Side chains at the interface of a minibinder and MraZ

A tyrosine on a helix of MraZ, a bacterial transcriptional regulator, offers a binder both an aromatic ring to lean on and a hydroxyl for hydrogen bonding. The site also includes a second tyrosine, a hydrophobic stretch and several charged residues.

The target sequence is MDTAQGEGDLMSFRGNYEYQLDRGRVAIPPRYREDFNAGAVMIPGVERCIEIWTLEGYESHEALLDEVPIELANGRMFRRAVSGYTFDVQKDAQGRLLIPPRLIEYAGLTKDVAVVGARECLEVWDRGAWEAQLDALAATRSEVLGEIGLRKQQSRLQSAHGQVG

The starting binder, 67 residues long, is SELEELARQLEEIVELNPRERRQVEGLRRRERRAARRGDEDMRNLALIAILMVLLRARRERRRERRR

Nothing here is measured in a lab: structures and outcomes alike are computed.

The binder's third helix runs from that tyrosine, target Y85, and nearby Y106 to target L64, L65 and F78. Its first helix covers the area around target L72, and its second meets target V46. Each candidate is compared with the parent, the best design so far, and substitutions always refer to the binder.

What happens with L51->R and L55->K, both in the third helix?

Prediction: Binding is expected to weaken greatly, and the parent stays. Both leucines touch target F78, and L55 also meets target L64 and V68. The candidate cannot be placed reliably, so its contacts are unknown. Putting charged side chains against this nonpolar surface is a likely cause, though the two effects cannot be separated.

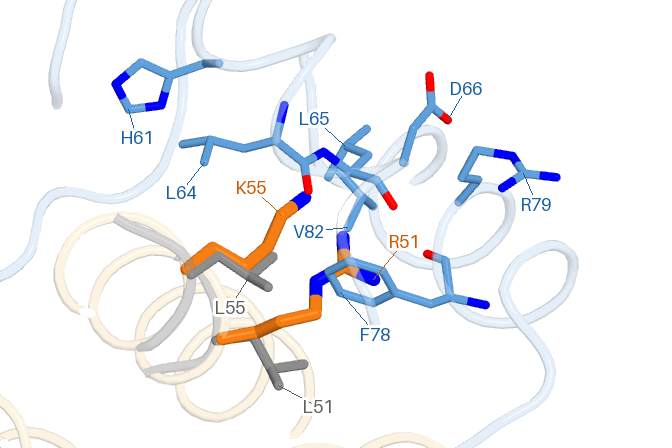
L51->R and L55->K are overlaid on the parent's pose near target L64, L65 and F78, with old side chains gray, new ones orange and target residues blue. Dashes in these pictures mark polar contacts in a single prediction; the text follows the consensus of the predictions, so the two can differ.

How does the binder fare with M42->L and N44->D, earlier in that helix?

Prediction: The pair is predicted to weaken binding sharply and is dropped. Leucine keeps methionine's contacts with target E105 and Y106. Aspartate still touches target Y85 but loses asparagine's hydrogen bond, and binder D41 stops packing against target R102. The added charge or leucine's branched shape could be responsible.

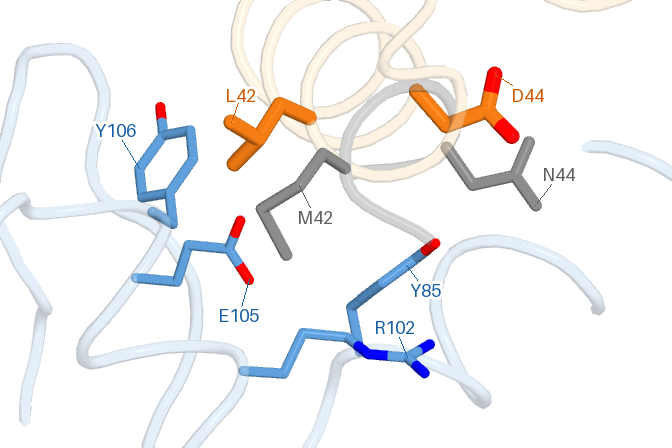
M42->L and N44->D are shown with target Y85, R102, E105 and Y106.

What follows from P18->E in the second helix and A46->P in the third?

Prediction: Modelled binding strengthens, and this candidate becomes the parent. Position 18 has no lasting target contact in either form. Alanine 46 only grazes target Y106, whereas proline rests against it, although binder R56 loses its hydrogen bond to target H61. Better cover of the tyrosine may help, but so might an effect of E18 on the binder's fold.

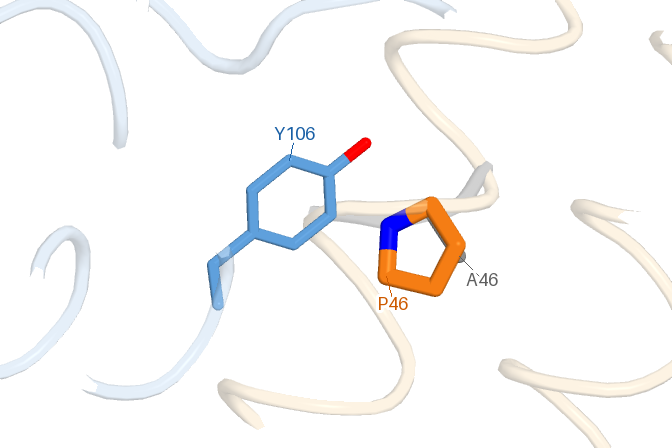
A46->P is shown beside target Y106.

What do L27->E in the second helix and R58->P in the third do?

Prediction: They are predicted to weaken binding severely, and neither is kept. In the parent, L27 touches target V46, while R58 lies against target P69 and hydrogen bonds to the backbone of target E67. No dependable pose emerges for the candidate. Glutamate is a poor partner for valine, and proline may distort the helix here.

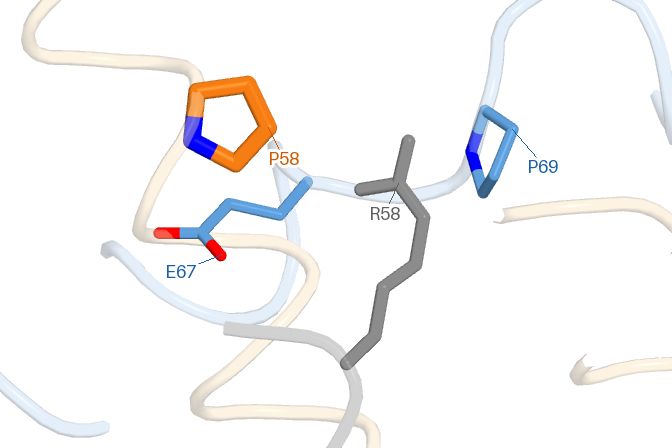
R58->P is overlaid on the parent's pose near target E67 and P69.

Do R56->K and R59->N, late in the third helix, make a difference?

Prediction: Computed binding is about the same, so the parent stays. Both arginines touch target L64; lysine 56 only brushes it, while asparagine 59 keeps the contact. The salt bridge from position 59 to target E67 disappears, suggesting that it contributes little.

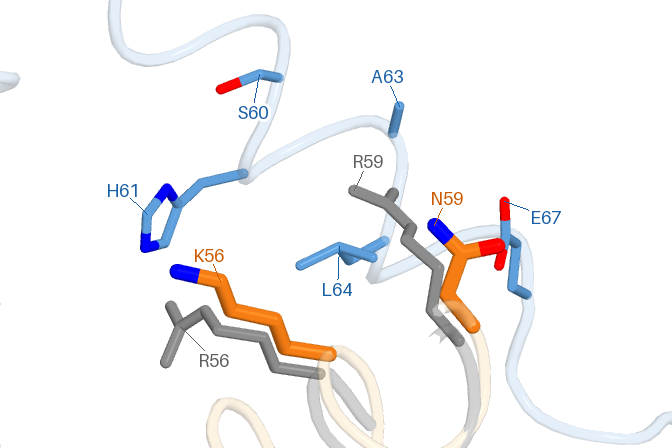
R56->K and R59->N are shown with target H61, L64 and E67.

What about R33->A in the second helix together with P46->L?

Prediction: Little change in binding is expected, and the pair is set aside. Neither residue at 33 holds a steady target contact. Leucine 46 meets target Y106 as proline does, while binder R30 stops packing on that tyrosine. Proline's ring therefore seems unnecessary for this contact.

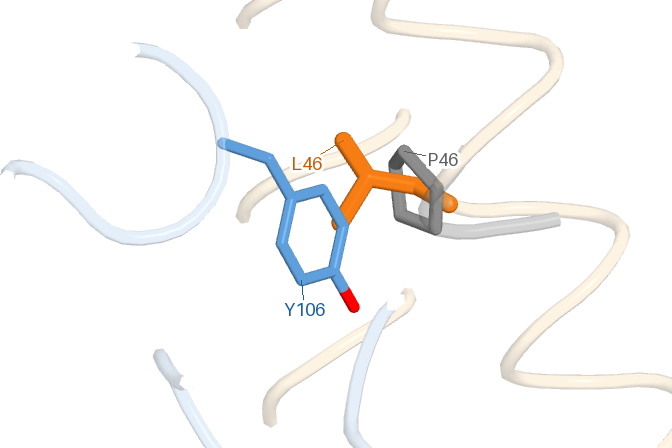
P46->L is shown next to target Y106.

How does L10->M, in the first helix, affect the design?

Prediction: It leaves predicted binding essentially unchanged and is not adopted. Methionine touches target P69 and L72 just as leucine does, so either nonpolar side chain appears to serve.

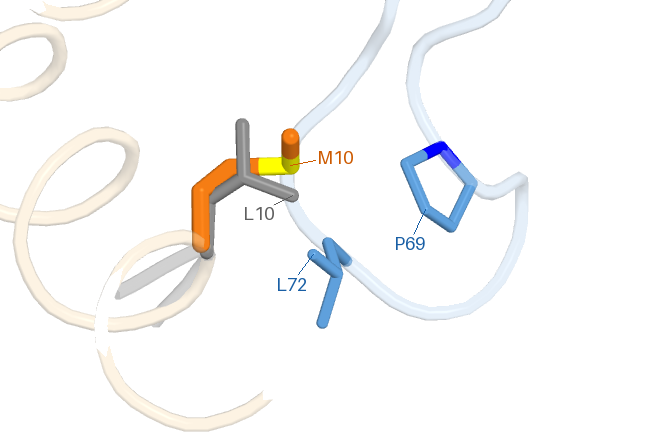
L10->M is shown with target P69 and L72.

What comes of R30->Y in the second helix and N44->Q in the third?

Prediction: Modelled binding holds level, and the parent remains. Tyrosine 30 still lies against target R48 and Y106, removing a positive charge near the former but losing a hydrogen bond to the backbone of the latter. Glutamine 44 touches target Y85 without hydrogen bonding. Gains and losses may cancel, but neither bond looks essential.

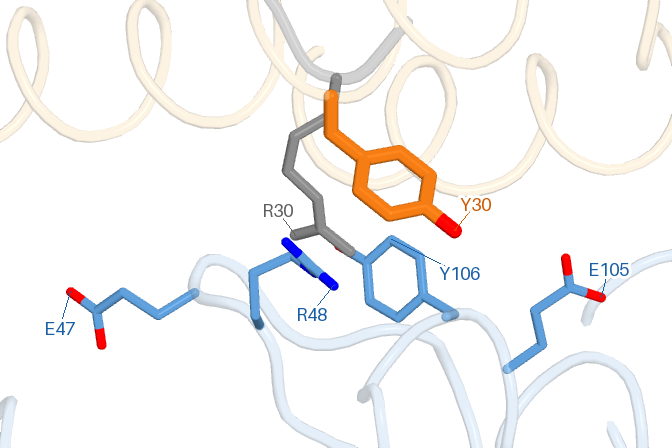
R30->Y is shown among target E47, R48, E105 and Y106.

What does M42->I do on its own?

Prediction: It is predicted to weaken binding, so methionine stays. Methionine reaches target R102, E105 and Y106, whereas isoleucine misses Y106, and binder D41 also loses its packing on target Y85. A shorter side chain that branches near the backbone probably fits this spot less well.

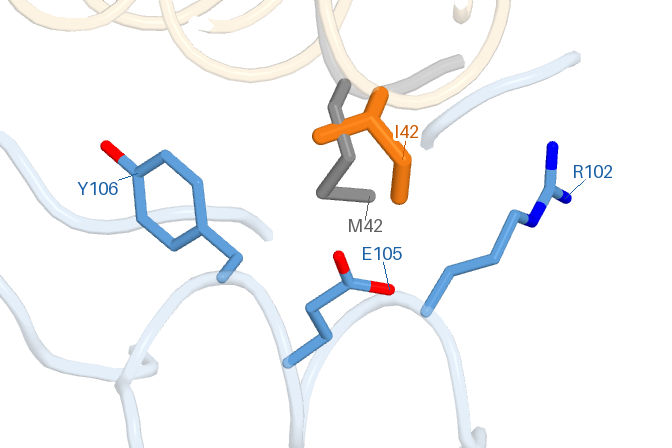
M42->I is shown with target R102, E105 and Y106.

What if E2->Q, in the first helix, accompanies R30->Q?

Prediction: Binding is expected to stay much the same, and neither is carried forward. Position 2 touches target M77 either way. Glutamine 30 keeps the packing and backbone hydrogen bond with target Y106 but no longer meets target R48. Any relief of charge repulsion may be offset by that lost contact.

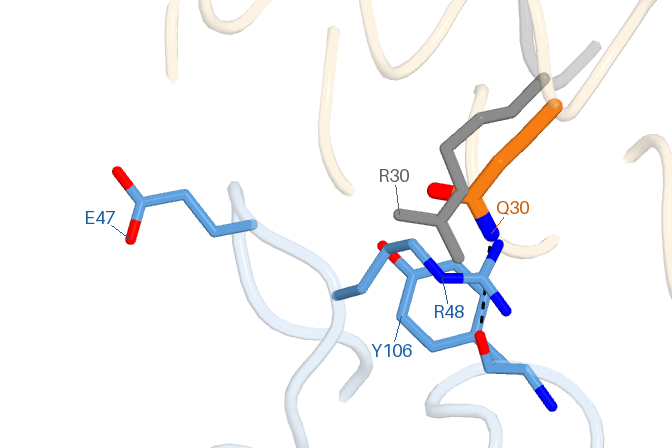
R30->Q is shown near target E47, R48 and Y106.

How do R37->M, in the second helix, and N44->Y perform?

Prediction: Computed binding weakens greatly, and the parent is retained. Methionine 37 gives up a salt bridge to target E105. Tyrosine 44 touches target Y85 without the hydrogen bond, and binder Q23 and R30 lose contact with target V46 and R48, respectively. Since the glutamine candidate tolerates losing that bond, tyrosine's bulk or the missing salt bridge is a likelier cause.

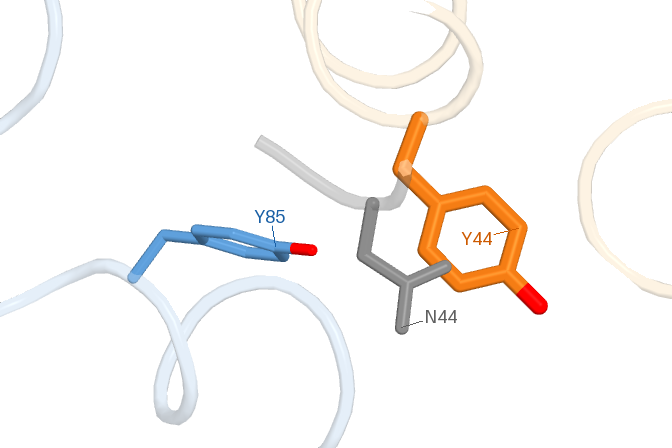
N44->Y is shown beside target Y85.

What is the effect of L45->M, in the third helix?

Prediction: This substitution is predicted to strengthen binding and joins the parent. Leucine touches target P44, Y85, R102 and Y106; methionine keeps all but R102, and binder I48 gains a contact with target A81. These contacts do not clearly explain the gain. Flexible, unbranched methionine may settle more easily between the tyrosines.

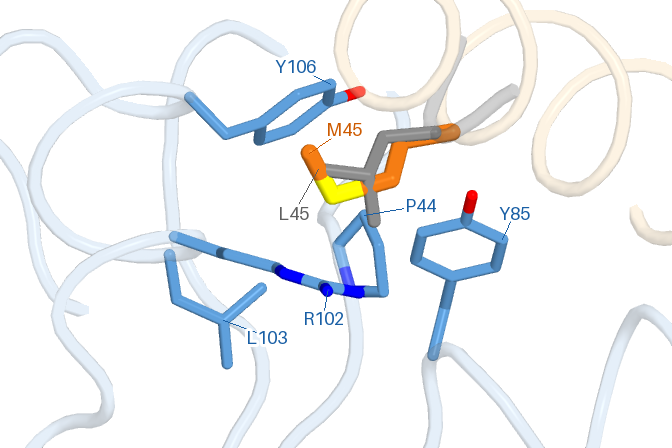
L45->M is shown among target P44, Y85, R102 and Y106.

What happens when L6->I, in the first helix, is paired with R59->K?

Prediction: Predicted binding hardly moves, so the parent stands. Isoleucine 6 stays on target F78 and trades target L72 for N74. Lysine 59 touches target L64 but loses the salt bridge to target E67. Binder R62 forms one instead, which may compensate.

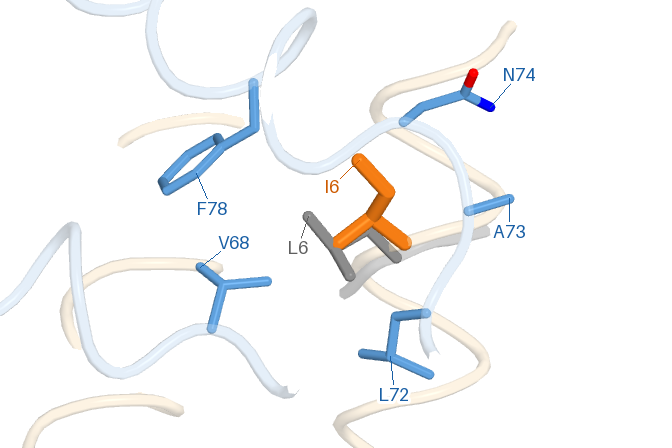
L6->I is shown with target L72, N74 and F78.

What do L47->A and M52->F, midway along the third helix, bring?

Prediction: Binding is computed to strengthen, and both pass into the parent. Position 47 has no steady target contact before or after. Phenylalanine 52 meets target H61, L64 and L65, as methionine does, while binder L51 and L55 leave target F78 and gain target L65. The broad ring plausibly fills this patch better, although an indirect contribution from A47 cannot be excluded.

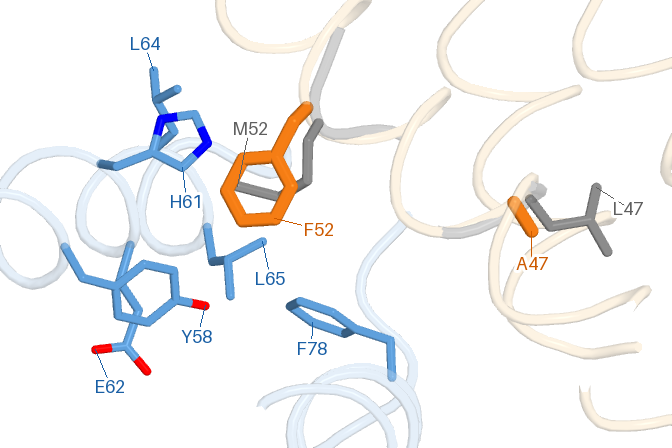
L47->A and M52->F are shown with target H61, L64, L65 and F78.

How does the design respond to M45->V?

Prediction: Valine is predicted to weaken binding sharply, and methionine is kept. Valine still touches target P44, Y85 and Y106 but exchanges target R102 for V46. Farther away, binder L6 loses target V68 and binder Q23 loses target V46. Being shorter than both leucine and methionine, valine may underfill the space and shift the whole binder.

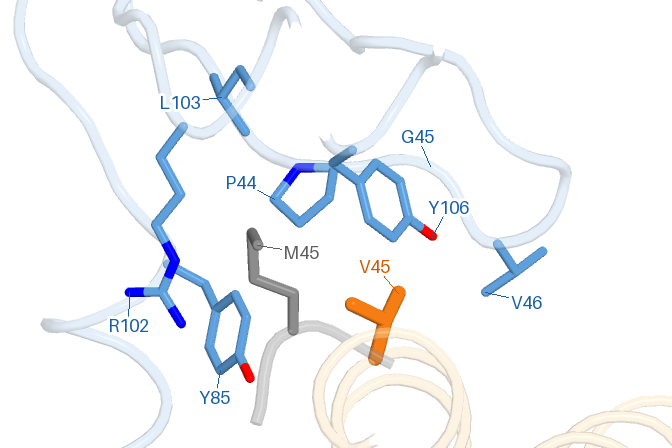
M45->V is shown among target P44, V46, Y85, R102 and Y106.

What results from D41->E and F52->I, both in the third helix?

Prediction: Modelled binding weakens, and the pair is dropped. Glutamate 41 keeps the salt bridge to target R102 but loses the hydrogen bond to target Y85. Isoleucine 52 leaves target H61, L64 and L65 for V46, and binder L51 also loses target L65. Uncovering that patch is a plausible cost, though either substitution could contribute.

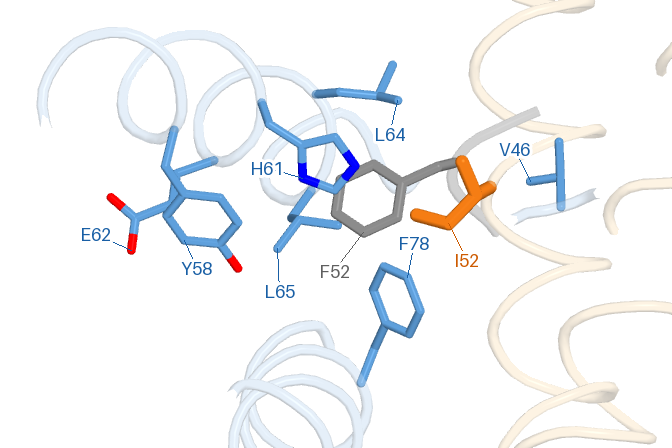
F52->I is shown with target V46, H61, L64 and L65.

Where do L6->V and R59->N leave the design?

Prediction: Expected binding is about equal, and the parent stays. Valine 6 keeps target F78 but no longer reaches target V68 or L72. Asparagine 59 only skims target L64 and E67, with no salt bridge. Both positions seem to tolerate shorter side chains.

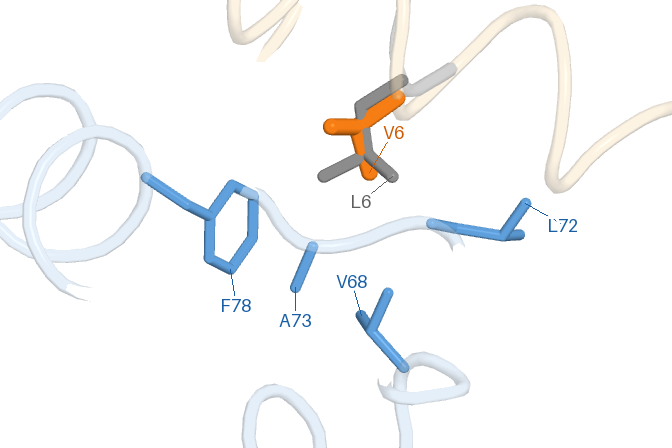
L6->V is shown near target V68, L72 and F78.

What does R37->M do by itself?

Prediction: It has no clear effect on computed binding and is not kept. In this parent, arginine only grazes target E105, and methionine makes no lasting contact. This points to N44->Y as the cause of the earlier pair's large loss, with some doubt because R37 forms a salt bridge in that older parent.

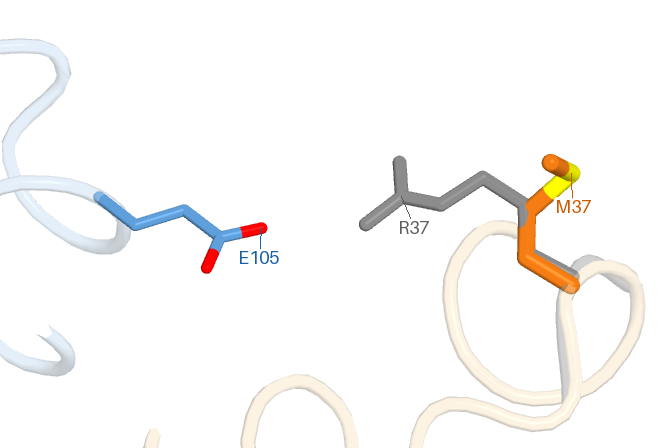
R37->M is shown with target E105.

The best design carries P18->E, L45->M, A46->P, L47->A and M52->F. It is predicted to bind far better than the starting binder, and its interface is modelled with confidence.

Its sequence is SELEELARQLEEIVELNERERRQVEGLRRRERRAARRGDEDMRNMPAIAILFVLLRARRERRRERRR

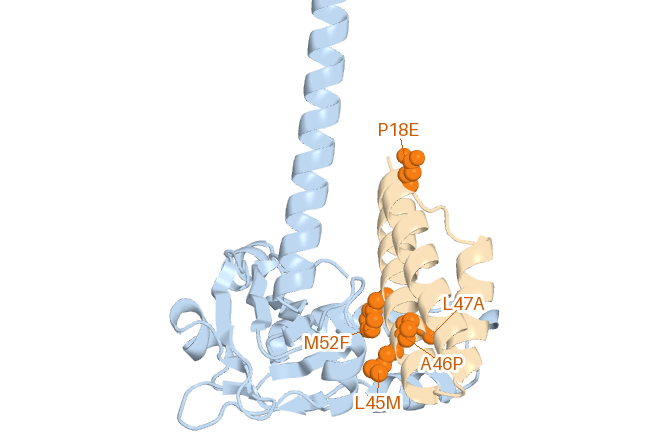
The whole final complex is shown with the target pale blue, the binder pale orange and side chains that differ from the start as orange spheres.

The predictions favor an interface carried by nonpolar side chains on the binder's third helix. At position 45, between target Y85 and Y106, methionine does better than leucine and far better than valine. At 42, methionine reaches target Y106 where isoleucine does not. Phenylalanine at 52, against target H61, L64 and L65, and proline or leucine at 46, against target Y106, are also favored, though that evidence comes from paired substitutions.

Around this core, the favored design keeps leucines at 27, 51 and 55, an aspartate at 41 linking target Y85 and R102, and a neutral amide at 44. Binder positions 2, 6, 10, 30, 33, 37, 56 and 59 accept the alternatives tried with little predicted change, 37 when changed alone. The predictions argue against side chains branched near the backbone at 42 and 45. Less certainly, because these changes come in pairs, they also discourage isoleucine at 52, leucine at 42, aspartate or tyrosine at 44, proline at 58, and charges at 27, 51 or 55, where MraZ presents a hydrophobic surface.